Antibody variants against the bacterial iron-sulfur cluster assembly protein CyaY

Target sequence: MTDTEFLDHAEKLLLAVEQGCDRINDTTDADLDAQRSGGMVTITFPNRSQIVINLQKPLHEIWMAAQSGGYHYRLEDGAWKDTKGDGEFFAALTRDASRQSGMPLVFSAS

Starting antibody Fv, numbered sequentially along each chain: VH: QVQLVQSGAEVKKPGASVKVSCKASGYTITDHSMNWVRQATGQGLEWMGWMKKKRGHTGYAQKFQGRVTMTRNTSISTAYMELSSLRSEDTAVYYCARTTRYYGGKYYYGMDVWGQGTTVTVSS VL: QSVLTQPPSVSAAPGQKVTISCSGSSSDFELYFIYWYQQLPGTAPKLLIYSNSNRPSGIPDRFSGSKSGTSATLGITGLQTGDEADYYCGTIVAGDIPYFVFGGGTKLTVL

This is the structural model for those sequences.
């Protein structure tokens, strides 16, 4: 995968996260604050905890930092898979965002 | 000082509609989501739907889709629930209940204030 | 398939301890935040426990909540005849349009 291909796929992921936060704010009382800075999205929850998602161009990875820990993802077969084999990015984001918001949330690629 | 006061009891025939009002005082009605919950005699609580804070988007339980409409008039701080095509099994006490995200300095989404209930009787 | 299942009734003597279970059948139960409501005879429900284990102001500490695995538990110690009520668990279920669901309720009798 070239750097250009990586950046195109990573931008789609970051956009899906931002759009997910907008949809959640329209349909729930979760009140997420998503801020974008270049290759990074920061989600701030009402309890002031955060989830930070950023791209790592030299590694072709997406990194996620949440209260539960730090995670790294690579694009495999059209999905962002944990480099340690422990699942998929949007499932992990759903789990951690639900815990940090105090309500069950849903994030997905589309 | 936060209070929800509902309209009085209703007696309806099958096929009619009922509209229950819920007047809020002690807070701004658009700052909290509003739930509607019913309870038939000797039965459990049944969530019917809610109206979200701010923009007032609604979400209805699947069982009531197509028969229930939730609205509000913010100028008089009043929420409404209308149930159409009434049947005898719609005989119940109907409650409004607000959702809050703040309690004791913590976020939560419980129904912290309830109206007194409105009895709706559907009989032929 | 109920999202939340409660026993229909429990009983215990004054001064004793009782627990009321609320079990989920969904694989997502770990992500749920469980609320407990008390309904005294002839009254509207009252919020008793929020977000699994927290008490609103004014709820005595003899009421407690916990959640583990696919089950949540309301505990009541030092039972009083005034605790005789129906107890409901509830949660928000995620989806495109999230919704709230109650368990079937548990009648507590203080004998």

All structures and binding outcomes described here were predicted by computation, and none was measured.

1. The first candidate combined H:Lys52Leu and L:Gly95Ser (H: and L: mark the antibody's heavy and light chains; target residues have no prefix). It far outperformed the start in silico, and both changes were kept. In CDR-H2, the lysine had rested against Thr28, while leucine covered Thr27 too, plausibly because a branched hydrocarbon suits threonine methyl groups. The CDR-L3 position only grazed Val106 before and after, and L:Phe33 gained contact with Ser98. Neither change could be credited alone.

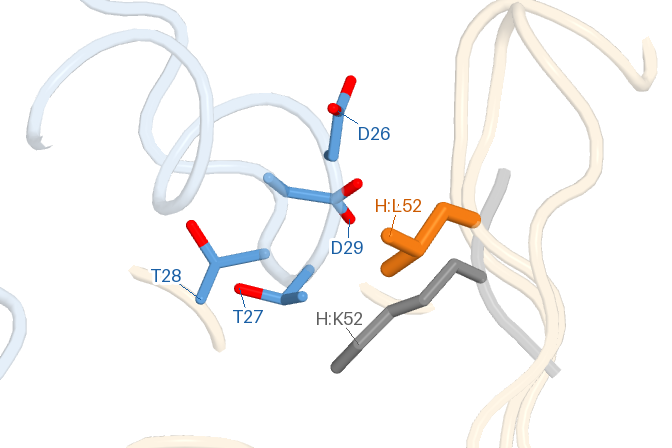
H:Lys52Leu beside Thr27 and Thr28, with the old side chain gray, the new one orange and target residues blue. Dashes in these pictures mark polar contacts in a single prediction; only those that persist from model to model count as bonds in the text.

2. For H:Thr99Arg with L:Ile92Leu, the predicted effect was strongly negative against the best design so far, and both were dropped. In CDR-H3, threonine had made no lasting target contact, and arginine merely brushed Asp29. In CDR-L3, leucine lay against Met103 and Pro104, as isoleucine had. Elsewhere, H:Tyr109 left Asp29 and L:Glu30 lost its salt bridge to Arg99. The bulky arginine may have disturbed its neighbours, although leucine's different branching could also have mattered.

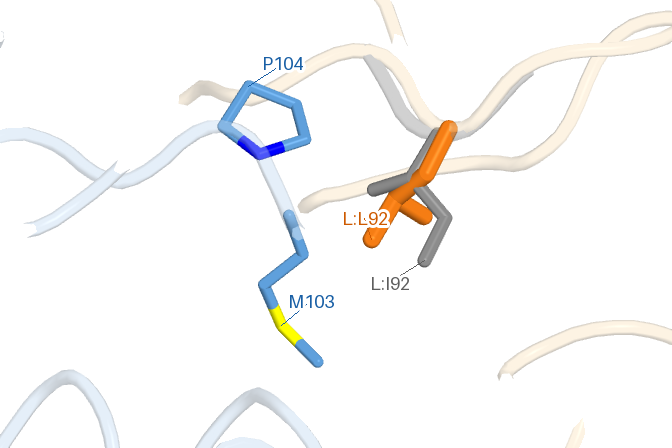
L:Ile92Leu next to Met103 and Pro104.

3. H:Arg101Ser outperformed the best design so far in silico and was carried forward. This CDR-H3 arginine had formed a salt bridge with Asp31, whereas serine only skimmed Asp29. The L:Glu30 bridge to Arg99 also disappeared, but H:Tyr107 gained a hydrogen bond to the Gln100 backbone. A smaller residue perhaps let the loop settle better, outweighing the lost charge pairs.

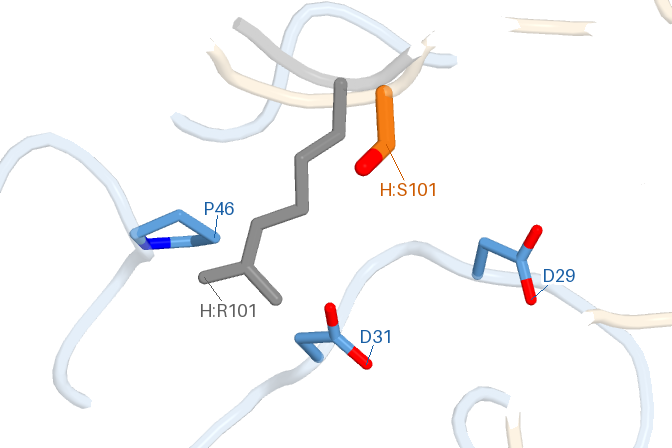
H:Arg101Ser with Asp29, Asp31 and Pro46.

4. The candidate carrying H:Arg55His and H:Tyr107Leu underperformed in silico and was set aside. Histidine, shorter and mostly neutral, gave up the CDR-H2 arginine's salt bridge to Asp26. In CDR-H3, leucine still touched Pro46, Asn47 and Ser101, but lacked the tyrosine's contact with Gln100 and Gly102 and its hydrogen bonds to the Asn47 and Gln100 backbones. H:Lys53 also lost its salt bridge to Asp31. A new bond from H:Tyr109 to the Ser101 backbone apparently did not compensate.

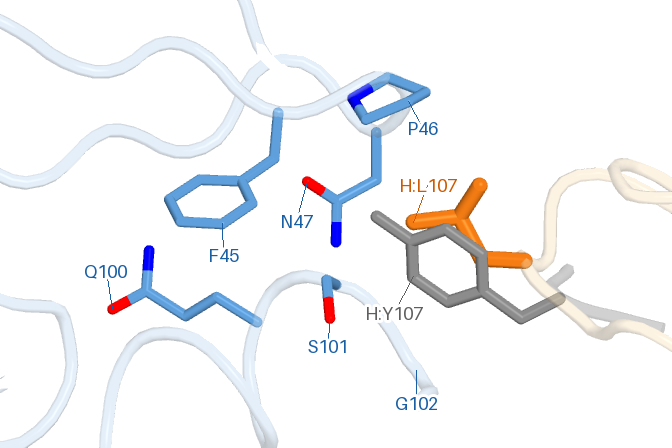
H:Tyr107Leu among Pro46, Asn47, Gln100, Ser101 and Gly102.

5. L:Asp96Glu had an essentially neutral predicted effect and was not adopted. The CDR-L3 aspartate had lightly touched Arg23 and Thr27. The longer glutamate settled against Arg23, in a target helix, without forming a salt bridge, while L:Pro98 lost contact with Thr27. Gain and loss may have cancelled.

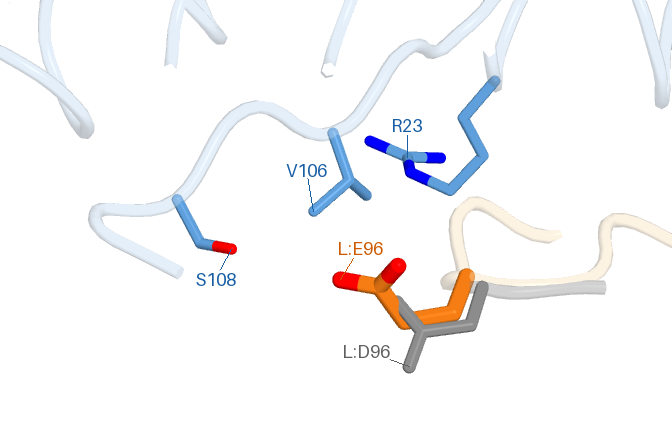
L:Asp96Glu near Arg23 and Val106.

6. Pairing H:Leu52Lys with H:Tyr109Met had a negative predicted effect, so the best design so far stood. Leucine had spanned Thr27, Thr28 and Asp29; lysine instead lay against Asp26 and Thr28 and hydrogen-bonded to the Asn25 backbone. In CDR-H3, methionine kept none of the tyrosine's packing against Asp29, Gly102 and Met103, and nearby aromatic residues rearranged their contacts. A flexible chain may have been a poor substitute for a broad ring, but the cost could not be divided between the changes.

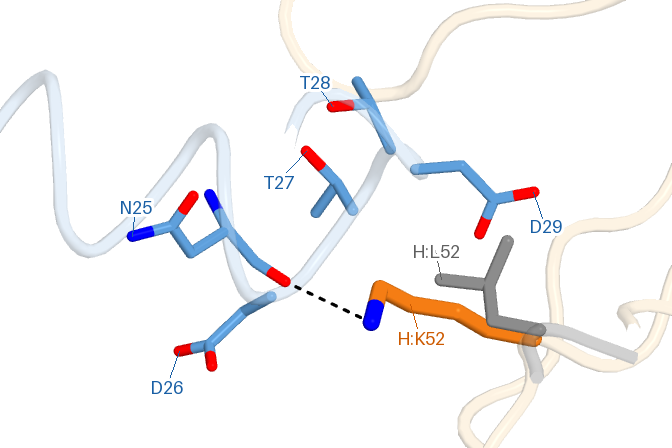
H:Leu52Lys along the stretch from Asn25 to Asp29.

7. With H:Tyr107Gln and L:Phe33Ile, the candidate underperformed by a wide margin in silico and was discarded. Although glutamine can form hydrogen bonds, it held none of the tyrosine's contacts. In CDR-L1, isoleucine preserved the phenylalanine's packing from Gly102 to Pro104 but missed Ser98. H:Tyr102 left Asn47 and L:Tyr32 left Pro104, though L:Glu30 regained its bridge to Arg99. The contacts suggested the missing H:Tyr107 ring as the larger loss, without isolating it.

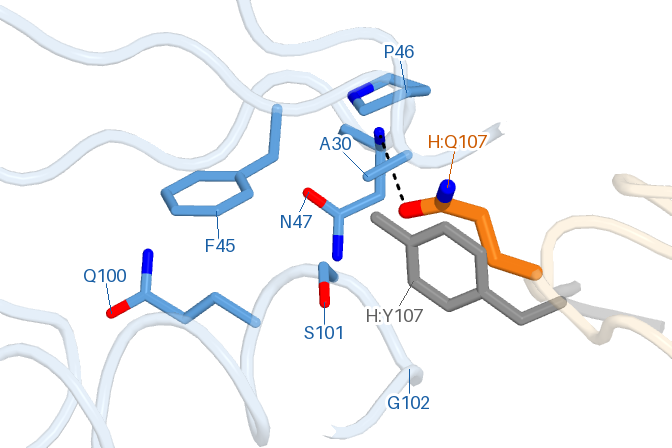
H:Tyr107Gln with Pro46, Asn47 and Gln100 to Gly102.

8. On its own, H:Lys53His underperformed in silico, and lysine stayed. This CDR-H2 lysine had leaned on Asp29, hydrogen-bonded to it through its own backbone, and formed a salt bridge with Asp31. Histidine retained only the packing. A long, flexible, positive side chain probably fitted this acidic loop better than a short, largely uncharged ring.

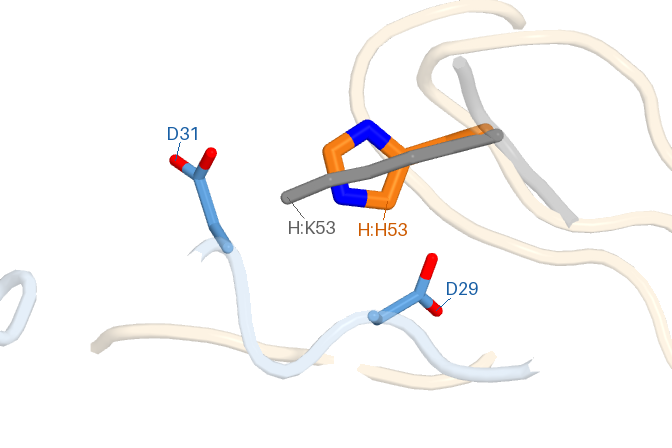
H:Lys53His beside Asp29 and Asp31.

9. The predicted effect of H:Ser33Arg with H:Lys53Arg was negative, and neither was kept. In CDR-H1, the serine's hydrogen bond to Asp29 gave way to packing and a salt bridge, while H:Arg53 reproduced the lysine's interactions with Asp29 and Asp31. These contacts did not explain the outcome. Crowding, or the cost of stripping water from large charged groups, was a possibility.

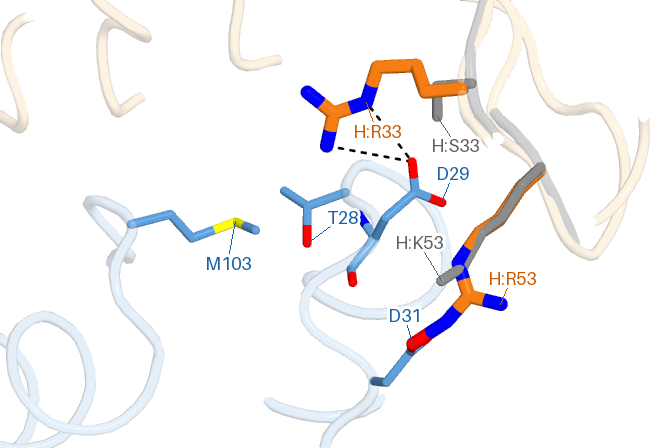
H:Ser33Arg and H:Lys53Arg around Asp29 and Asp31.

10. Combining H:Leu52Lys with H:Tyr107Gly gave a strongly negative predicted effect, leaving the best design so far in place. Lysine again traded Thr27 and Asp29 for Asn25 and Asp26, and H:Lys53 lost its backbone hydrogen bond to Asp29. Glycine, having no side chain, replaced none of the tyrosine's interactions and may also have loosened CDR-H3. Both changes could have contributed.

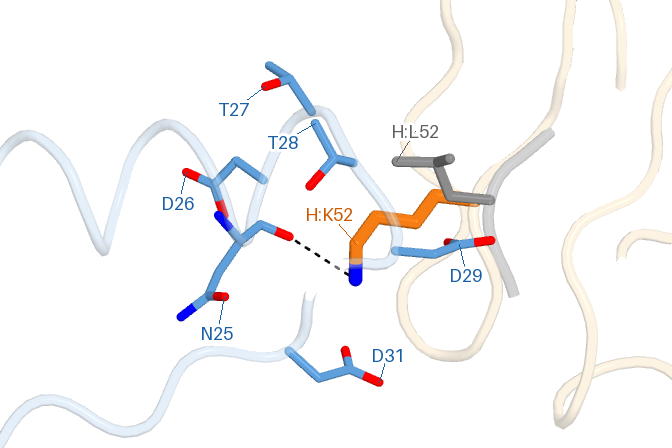
H:Leu52Lys with Asn25 to Asp29 and Asp31.

11. H:Tyr102Leu together with L:Asp96Ser greatly underperformed in silico and was rejected. The CDR-H3 tyrosine had lain against Pro46 and Asn47, while leucine found no stable partner. The light-chain serine only grazed Thr27. The antibody shifted on the target, with H:Tyr107 losing its bond to the Asn47 backbone and L:Pro98 leaving Thr27. Aromatic rings sit well against proline, so H:Tyr102 may have helped to orient the antibody, though it was not changed alone.

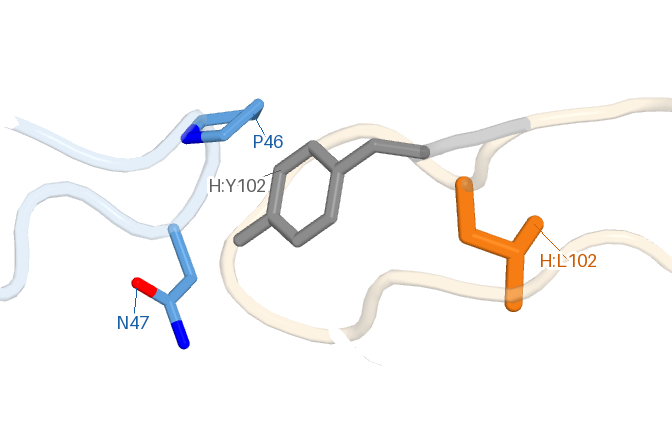
H:Tyr102Leu next to Pro46 and Asn47.

12. A candidate with H:Arg55Asn and L:Asp96Thr roughly matched the best design so far in silico and did not replace it. Asparagine exchanged the salt bridge with Asp26 for a hydrogen bond to that residue's backbone. Threonine packed against Arg23 and bonded to it through its own backbone. Meanwhile, H:Lys53 lost its bridge to Asp31 and L:Pro98 left Thr27. These salt bridges therefore seemed dispensable, at least when other polar contacts formed.

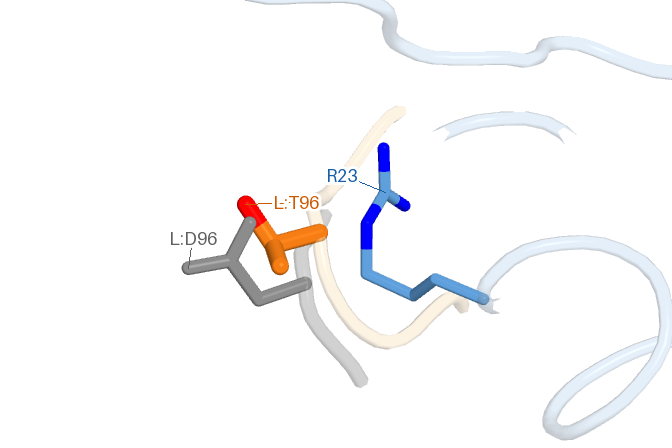
L:Asp96Thr beside Arg23.

13. For H:Tyr107Gly with L:Ile92Gly, the predicted effect was large and negative, and both were dropped. H:Gly107 scarcely reached Pro46 and Asn47, and L:Gly92 lost the isoleucine's hydrophobic contact with Pro104. The antibody moved, bringing H:Tyr108 against Ala30 and Met103 while H:Tyr102 left Asn47 and H:Tyr109 left Gly102. Removing bulk from both CDR3 loops probably took away support for the original orientation.

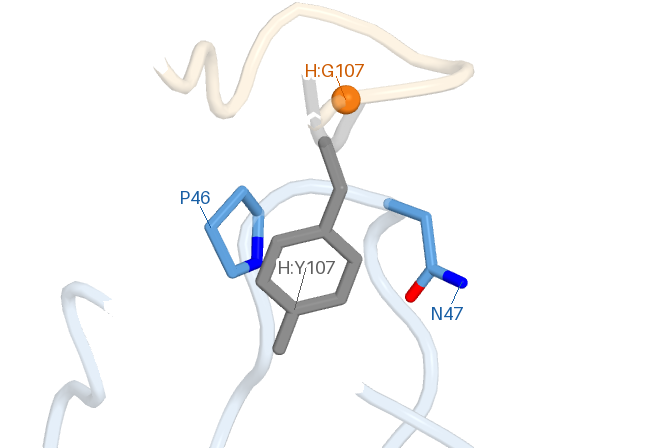
H:Tyr107Gly near Pro46 and Asn47, with the old binder superimposed on the new pose.

14. L:Tyr32Ile with L:Pro56Leu outperformed the best design so far in silico, and both were kept. The CDR-L1 tyrosine had rested on Pro104, whereas isoleucine made no persistent target contact; nor did either residue at the CDR-L2 position. H:Tyr109 gained a hydrogen bond to the Asp29 backbone. Contacts at the changed positions did not account for the gain, which may have arisen indirectly through loop shape.

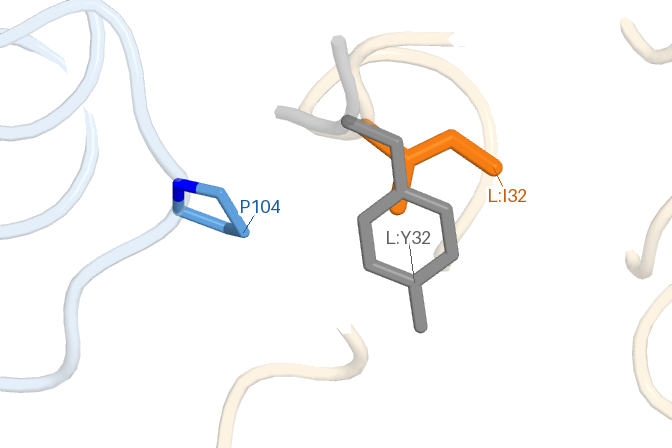
L:Tyr32Ile near Pro104.

Candidate 14 was the best overall, carrying H:Lys52Leu, H:Arg101Ser, L:Tyr32Ile, L:Pro56Leu and L:Gly95Ser. It far outperformed the start in silico, and its interface was predicted with confidence.

Final sequence: VH: QVQLVQSGAEVKKPGASVKVSCKASGYTITDHSMNWVRQATGQGLEWMGWMLKKRGHTGYAQKFQGRVTMTRNTSISTAYMELSSLRSEDTAVYYCARTTSYYGGKYYYGMDVWGQGTTVTVSS VL: QSVLTQPPSVSAAPGQKVTISCSGSSSDFELIFIYWYQQLPGTAPKLLIYSNSNRLSGIPDRFSGSKSGTSATLGITGLQTGDEADYYCGTIVASDIPYFVFGGGTKLTVL

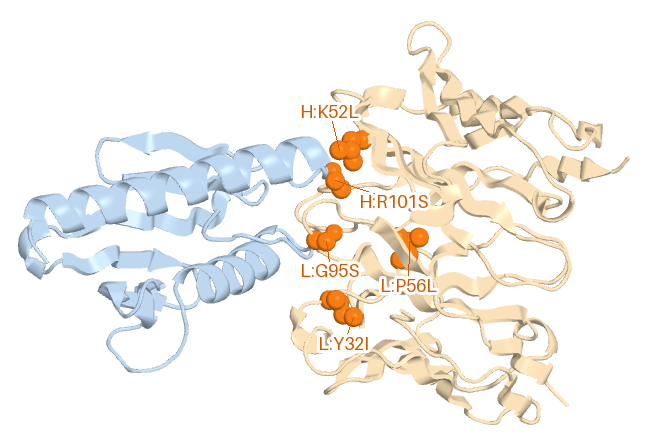
The whole final complex, with the target pale blue, the binder pale orange and side chains that differ from the start as orange spheres.

Against CyaY, the predictions favored aromatic and hydrophobic cover over the target's loops. Tyrosines suited CDR-H3: H:Tyr102 and H:Tyr107 met Pro46 and Asn47, H:Tyr107 also reached Gln100 to Gly102, and H:Tyr109 linked Asp29 with Gly102 and Met103. L:Phe33, L:Ile92 and L:Ala94 supplied nonpolar surface around Pro104, while H:Leu52 and L:Pro98 covered Thr27 and Thr28.

At the acidic loop holding Asp29 and Asp31, the predictions favored lysine at H:53 and small polar serines at H:33 and H:101. H:55 and L:96 appeared to tolerate some other polar residues. The predictions argued against crowding arginines around this loop or valuing a salt bridge for its own sake. They also discouraged replacing the contacting CDR-H3 tyrosines: every candidate that did so underperformed in silico, although each carried a second change.